Editing an antibody Fv against a Pseudoalteromonas carrier domain-containing protein

The target was a carrier domain-containing protein from Pseudoalteromonas, or possibly one domain of it: MATRESLLDYIQQFLEERGVLLASSSLESYNFVTEGALDSFEILTLTMGIEAHFSVEVSPELLLDEKNAIVGNLVSAVLGKA

The starting design was an antibody Fv, with its heavy chain (HC) and light chain (LC) each numbered sequentially: VH: EVQLLESGGGLVQPGGSLRLSCAASGFTLEDYNMAWVRQAPGKGLEWVSLLLGKEGGTYYADSVKGRFTISRDNSKNTLFLQMNRLRVEDTAVYFCVRFLSGGGHRFDLWGRGTLVTVSS VL: DIQMTQSPSTLSASVGDRVTMTCRASQTIYKFLAWYQQKPGKAPKLLIYQASTLQSGIPSRFSGSGSGTEFTLTISSLQPDDVATYYCQQSELLFTFGLGTKVEIK

All structures and effects on binding described here were computed with a model, and none was measured.

The first mutant, HC Ser101→Tyr in CDR-H3, was predicted to bind far worse than the starting design. The serine had only grazed target Leu44 and Met48, and with tyrosine in its place the model found no reliable arrangement of the complex. An aromatic ring can pack well against such nonpolar side chains, but only if it has room, and here it may have had too little. The starting sequence remained the working design.

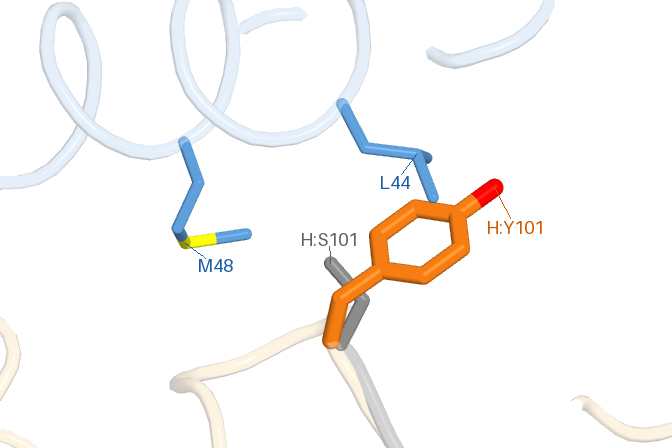
HC Ser101→Tyr beside target Leu44 and Met48, with the old side chain in gray, the new one in orange and target residues in blue. Dashes in these pictures mark polar contacts in a single prediction; the discussion ignores those that don't recur across predictions.

LC Phe32→Tyr, in CDR-L1, was predicted to be severely damaging and was set aside. The phenylalanine had rested against Thr45, Met48 and Gly49 on a target helix, whereas the mutant could not be placed with confidence. Because glycine has no side chain, a ring can lie very close to a helix at such a spot. Tyrosine adds only a hydroxyl, but a snug, largely nonpolar contact might offer that group neither space nor a hydrogen-bonding partner.

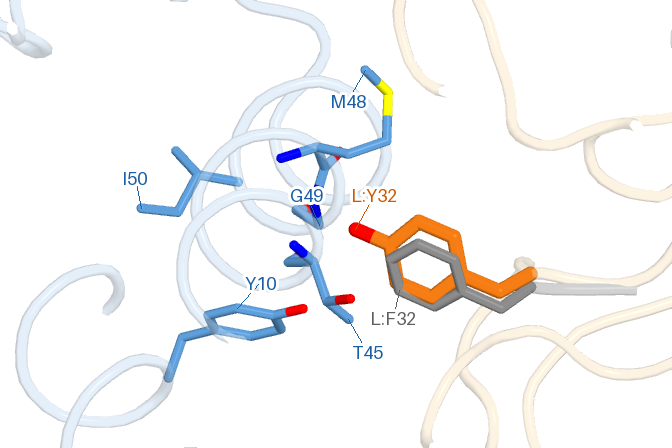
LC Phe32→Tyr with target Tyr10, Thr45, Met48, Gly49 and Ile50.

With HC Ser101→Thr, the modelled interface deteriorated sharply, and serine was kept. Its light touch on target Leu44 and Met48 gave way to an uncertain binding geometry. Threonine preserves the hydroxyl and adds a methyl group on the β carbon, so the result suggested that even a little extra bulk near the backbone was hard for this loop to accommodate.

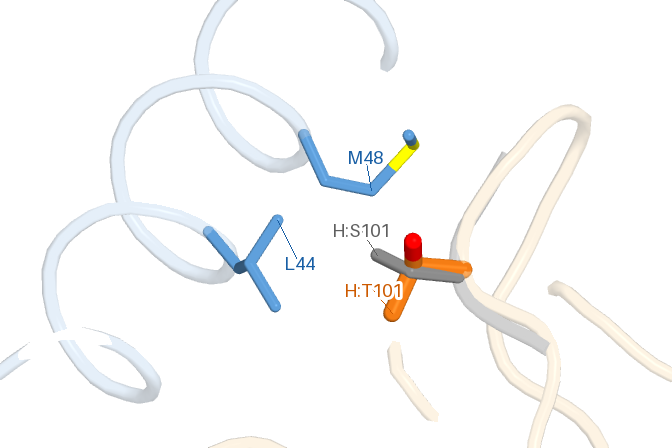
HC Ser101→Thr near target Leu44 and Met48.

The next mutant carried HC Leu52→Thr in CDR-H2 and was predicted to bind much worse than the working design. Leucine had packed against target Ser40 and Phe41, and no dependable contacts could be assigned to threonine. Leu52 was one of several binder side chains gathered around Phe41, along with HC Leu50, Tyr59 and Phe99 and LC Leu94 and Phe95. A shorter, more polar residue probably covered this patch less well. The edit was dropped.

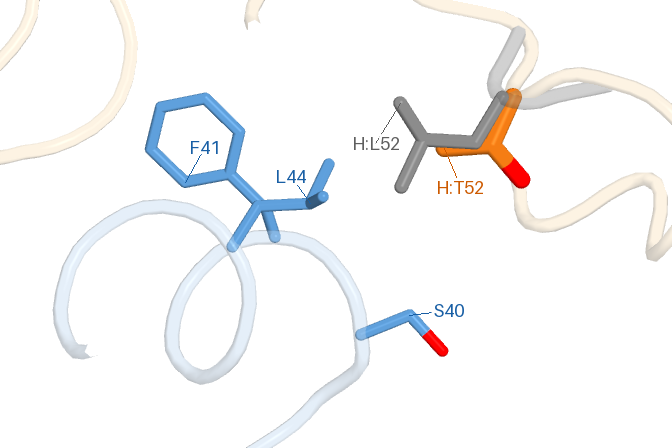
HC Leu52→Thr with target Ser40, Phe41 and Leu44.

HC Ser101→Val was predicted to be highly damaging and was not retained. In principle, a nonpolar side chain could have built on serine's marginal contact with target Leu44 and Met48, but the model produced no convincing complex. Tyrosine, threonine and valine differ widely in polarity, yet all are larger than serine. Limited space or a sensitive loop conformation was therefore the simplest inference covering all three.

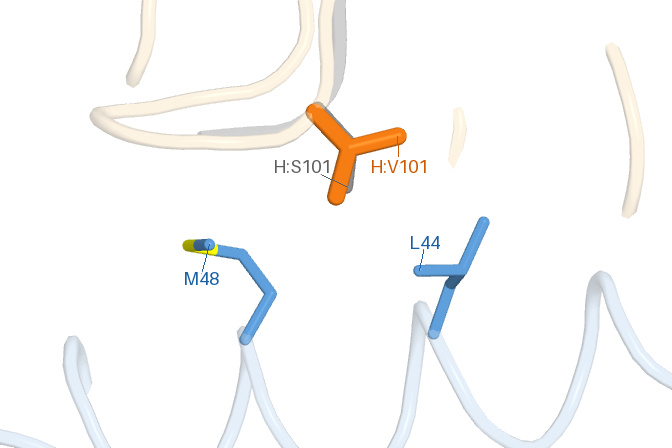
HC Ser101→Val alongside target Leu44 and Met48.

Farther along CDR-H3, HC His105→Ile caused a large deterioration in the modelled interface. Histidine had done two jobs, packing against target Phe41, Leu44 and Met48 while forming a hydrogen bond to Thr45. The isoleucine mutant had no well-defined position on the target. Its side chain is hydrophobic but can reproduce neither the flat ring nor the hydrogen bond, and either loss could have mattered. Histidine stayed.

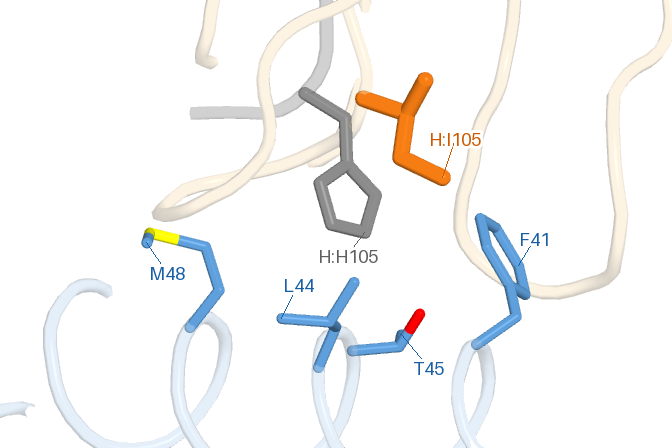
HC His105→Ile with target Phe41, Leu44, Thr45 and Met48.

The CDR-L3 mutant LC Phe95→Leu was predicted to bind worse and was discarded. The original ring had lain against target Phe41, and the placement of the mutant was too doubtful to yield new contacts. Since leucine is also nonpolar, hydrophobicity alone seemed insufficient here, and the size or aromatic shape of phenylalanine probably contributed.

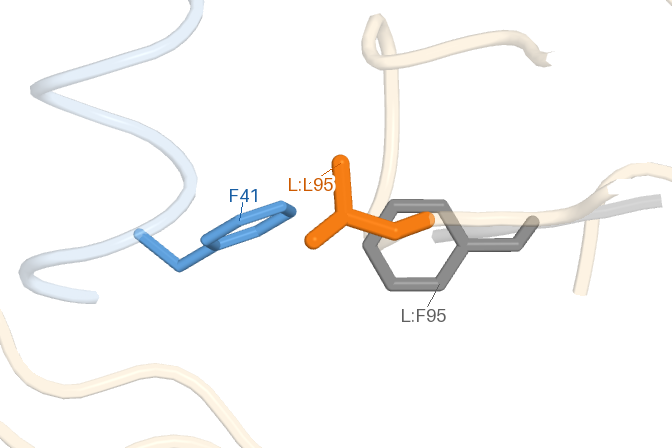
LC Phe95→Leu and target Phe41.

With LC Lys31→Leu in CDR-L1, the modelled interface improved. Lysine had made no consistent contact with the target, whereas leucine packed against target Ala52. The methyl group of alanine is a natural partner for a nonpolar side chain, while a flexible, charged lysine tends to stay in water. The edit thus appeared to extend the patch covered by neighbouring LC Phe32 without giving up an existing interaction. This mutant became the working design.

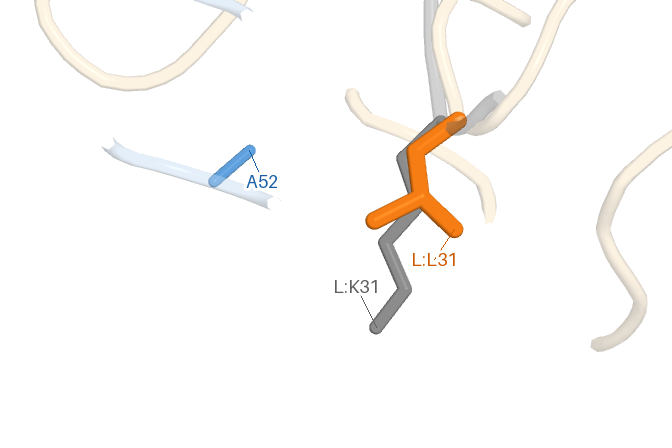
LC Lys31→Leu and target Ala52.

On that background, LC Phe95→Tyr was predicted to bind far worse. The packing of phenylalanine against target Phe41 was replaced by a complex that the model could not settle. Tyrosine retains the ring, so its hydroxyl was the likely difficulty, perhaps by crowding the nonpolar cluster or burying an unpaired polar group. Together with the leucine mutant, this pointed to a preference for an unsubstituted aromatic ring, and Phe95 was kept.

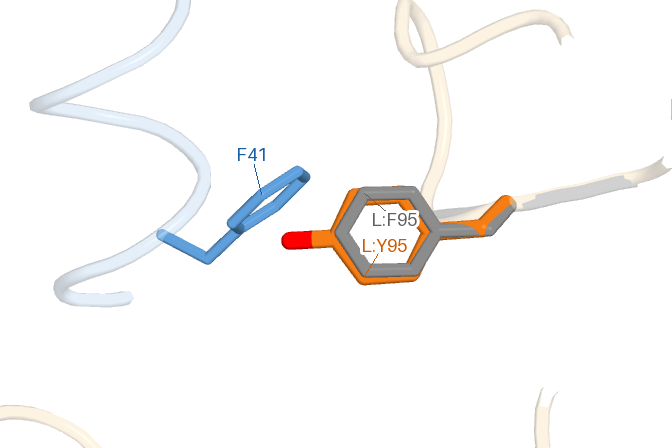
LC Phe95→Tyr beside target Phe41.

Another CDR-L3 edit, LC Ser91→Phe, was predicted to be strongly damaging and was left behind. Serine had been only just in contact with target Phe41 and Thr45, and no trustworthy binding mode emerged for the mutant. Such faint contacts did not explain the loss by themselves. The large ring may have displaced neighbouring binder residues, since a side chain that scarcely reaches the target need not have empty space around it.

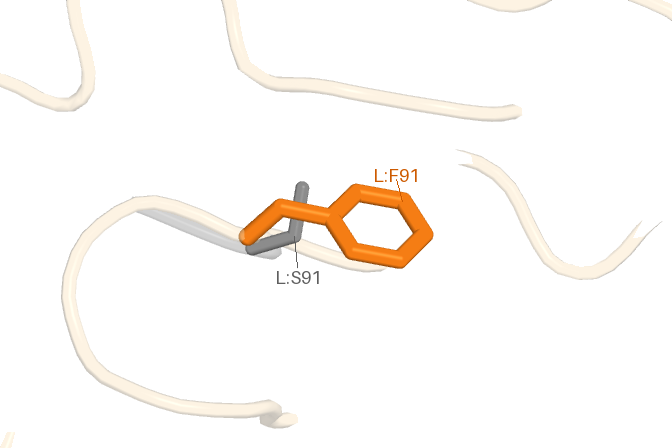
LC Ser91→Phe, with no target residue near enough to be drawn.

The modelled interface deteriorated greatly with HC Gly103→Asn in CDR-H3. Glycine had merely brushed target Met48, and the contacts of asparagine could not be established. Glycine permits tight turns and close approaches that are difficult for other residues, so its value may have lain in the shape of the loop that also carried HC His105. The working design was unchanged.

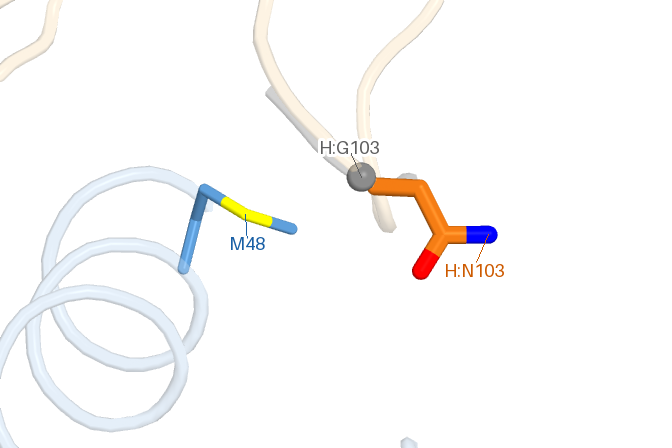
HC Gly103→Asn near target Met48.

In CDR-L2, LC Gln50→Tyr gave a mutant predicted to bind much worse, so glutamine was retained. In the working design it packed against target Ala52, as LC Leu31 did, but the tyrosine mutant lacked a credible docked position. A broad, rigid ring may have been unable to share that surface as the slimmer, more flexible glutamine could.

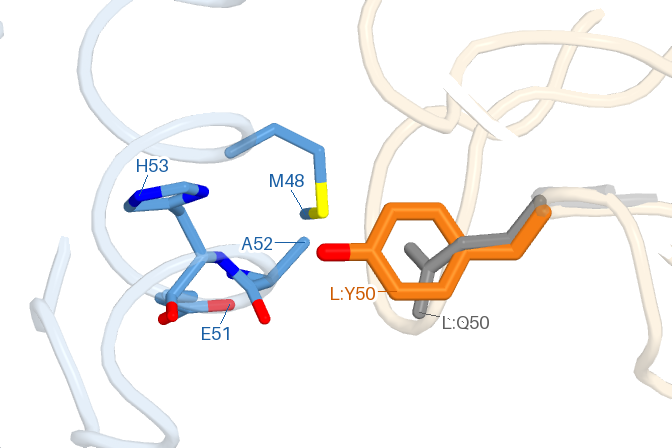
LC Gln50→Tyr with target Met48, Glu51, Ala52 and His53.

LC Tyr30→Asn, in CDR-L1, was predicted to be very damaging. Tyrosine had packed against target Tyr10, Gln13 and Glu17 and formed a hydrogen bond to Glu17. With asparagine, the model no longer located the binder reliably. Asparagine can form hydrogen bonds but is much shorter and offers little packing surface, so removal of the ring from this helical face was a plausible cause. The edit was not carried forward.

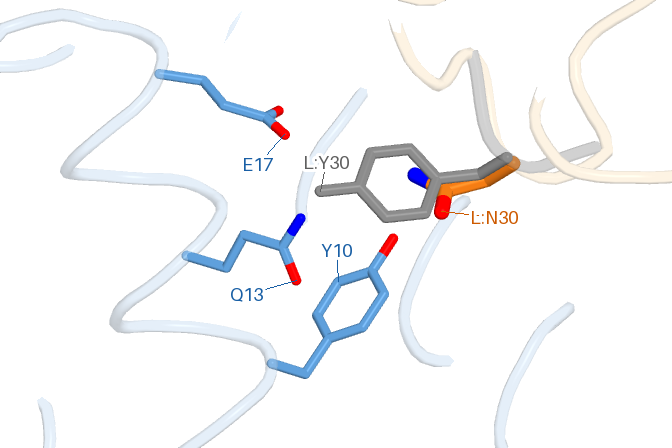
LC Tyr30→Asn with target Tyr10, Gln13 and Glu17.

At the same position, LC Tyr30→Phe was predicted to be highly advantageous. Phenylalanine kept the packing against target Tyr10 and Gln13, gave up the contact and hydrogen bond with Glu17, and gained contact with Phe14. Other interactions appeared as well: LC Gln27 formed a hydrogen bond to target Glu17, LC Thr28 packed against target Gln13, and HC His105 added packing against target Thr45.

Removing the hydroxyl may have freed the ring to settle against the target's aromatic residues while Glu17 found another polar partner. Read alongside the asparagine mutant, this suggested that the ring was the valuable part of the tyrosine and that its hydrogen bond was dispensable. LC Phe30 joined Leu31 in the working design.

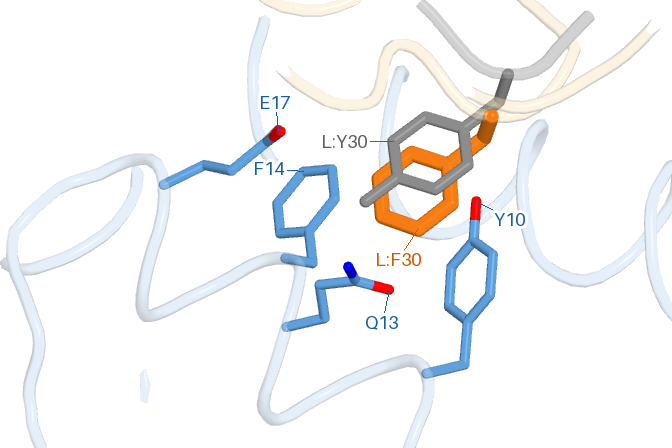
LC Tyr30→Phe with target Tyr10, Gln13, Phe14 and Glu17.

The mutant LC Phe32→Trp was predicted to bind far worse than this updated design and was rejected. Phenylalanine had still been lying against target Thr45, Met48 and Gly49, while tryptophan left the arrangement of the complex in doubt. As with tyrosine at this position, the side chain remained aromatic but grew, which supported the idea of a closely fitted site.

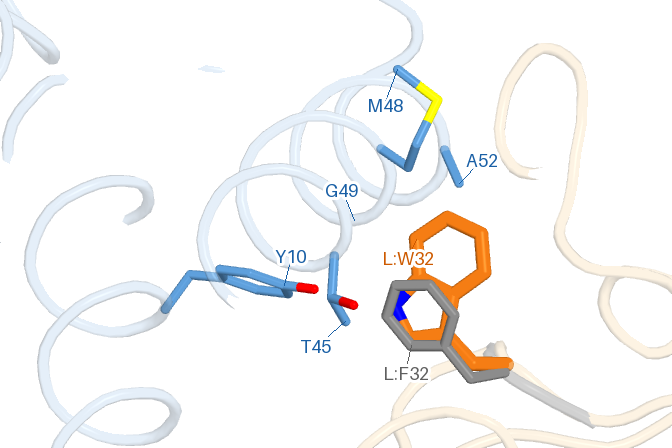
LC Phe32→Trp with target Tyr10, Thr45, Met48, Gly49 and Ala52.

LC Glu92→Asp, in CDR-L3, improved the modelled interface and was adopted. Both residues formed a salt bridge and a backbone hydrogen bond with target Arg18, and both lay near the like charge of target Glu17. The position's own contacts therefore did not explain the gain. Next door, however, LC Leu93 began to pack against Glu17, so shortening the acidic side chain by one methylene group may have let the loop sit closer while preserving the charge pair.

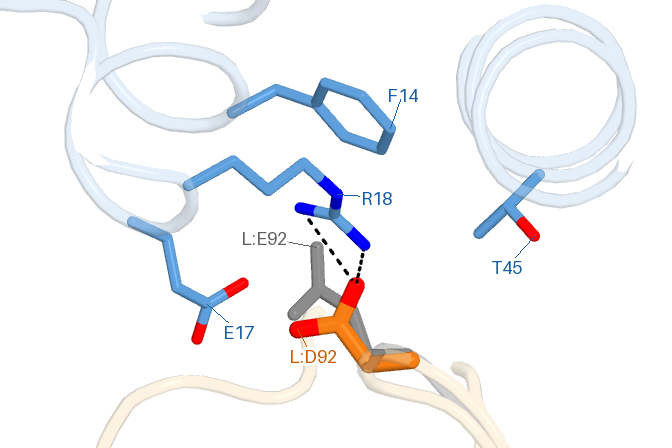
LC Glu92→Asp with target Phe14, Glu17, Arg18 and Thr45.

With LC Phe32→Asp, the modelled interface deteriorated severely, and phenylalanine remained. The ring that had covered target Thr45, Met48 and Gly49 was gone, and the model offered no secure alternative. Aspartate would supply less packing surface and would be costly to remove from water against an uncharged patch. The three substitutions at this position together implied a need for both the size and the nonpolar character of phenylalanine.

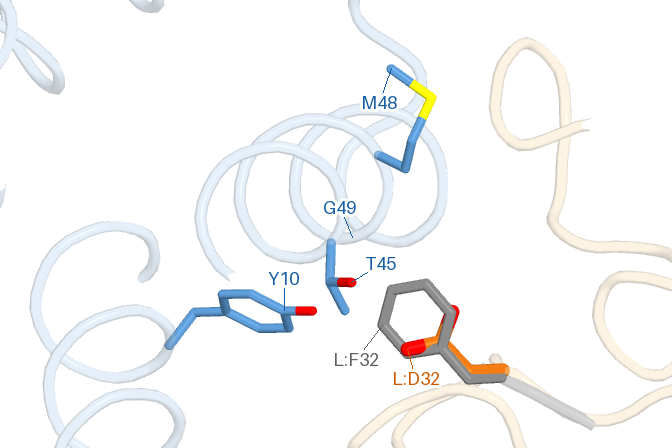
LC Phe32→Asp with target Tyr10, Thr45, Met48 and Gly49.

The best design overall combined LC Tyr30→Phe, Lys31→Leu and Glu92→Asp with an unchanged HC. Its interface was modelled with confidence, and it was predicted to bind far better than the starting design.

Its sequence was: VH: EVQLLESGGGLVQPGGSLRLSCAASGFTLEDYNMAWVRQAPGKGLEWVSLLLGKEGGTYYADSVKGRFTISRDNSKNTLFLQMNRLRVEDTAVYFCVRFLSGGGHRFDLWGRGTLVTVSS VL: DIQMTQSPSTLSASVGDRVTMTCRASQTIFLFLAWYQQKPGKAPKLLIYQASTLQSGIPSRFSGSGSGTEFTLTISSLQPDDVATYYCQQSDLLFTFGLGTKVEIK

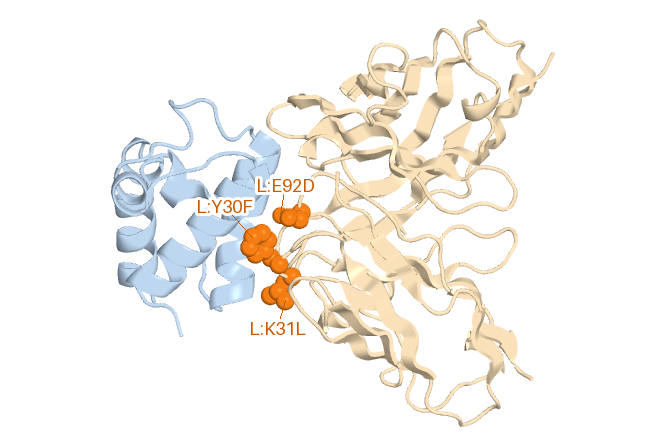
The whole final complex, with the target in pale blue, the binder in pale orange and the side chains that differ from the start as orange spheres.

The predictions favored a binder that surrounded target Phe41 with nonpolar and aromatic side chains, supplied by HC Leu50, Tyr59 and Phe99 and LC Leu94 and Phe95, with HC Leu52 alongside on target Ser40. Along target Leu44 to Ala52, they favored histidine at HC 105 for combined packing and hydrogen bonding, phenylalanine at LC 32, leucine at LC 31 and glutamine at LC 50. Target Tyr10, Gln13 and Phe14 were best met by phenylalanine at LC 30, and target Arg18 by the short acidic side chain of LC Asp92. Hydrogen bonds from HC Tyr59 to target Asp39, HC Glu55 to target Ser40 and LC Gln27 to target Glu17 also featured in the final model, although those binder positions were never varied.

The changes to avoid, according to the predictions, were added bulk at HC Ser101, HC Gly103, LC Ser91 or LC Gln50, a shorter polar residue at HC 52, and loss of the ring at HC 105 or LC 30. At LC 32 and 95, even the added hydroxyl of tyrosine was disfavored. The computed gains came from modest LC edits that added packing while preserving the cluster around target Phe41 and the salt bridge to target Arg18.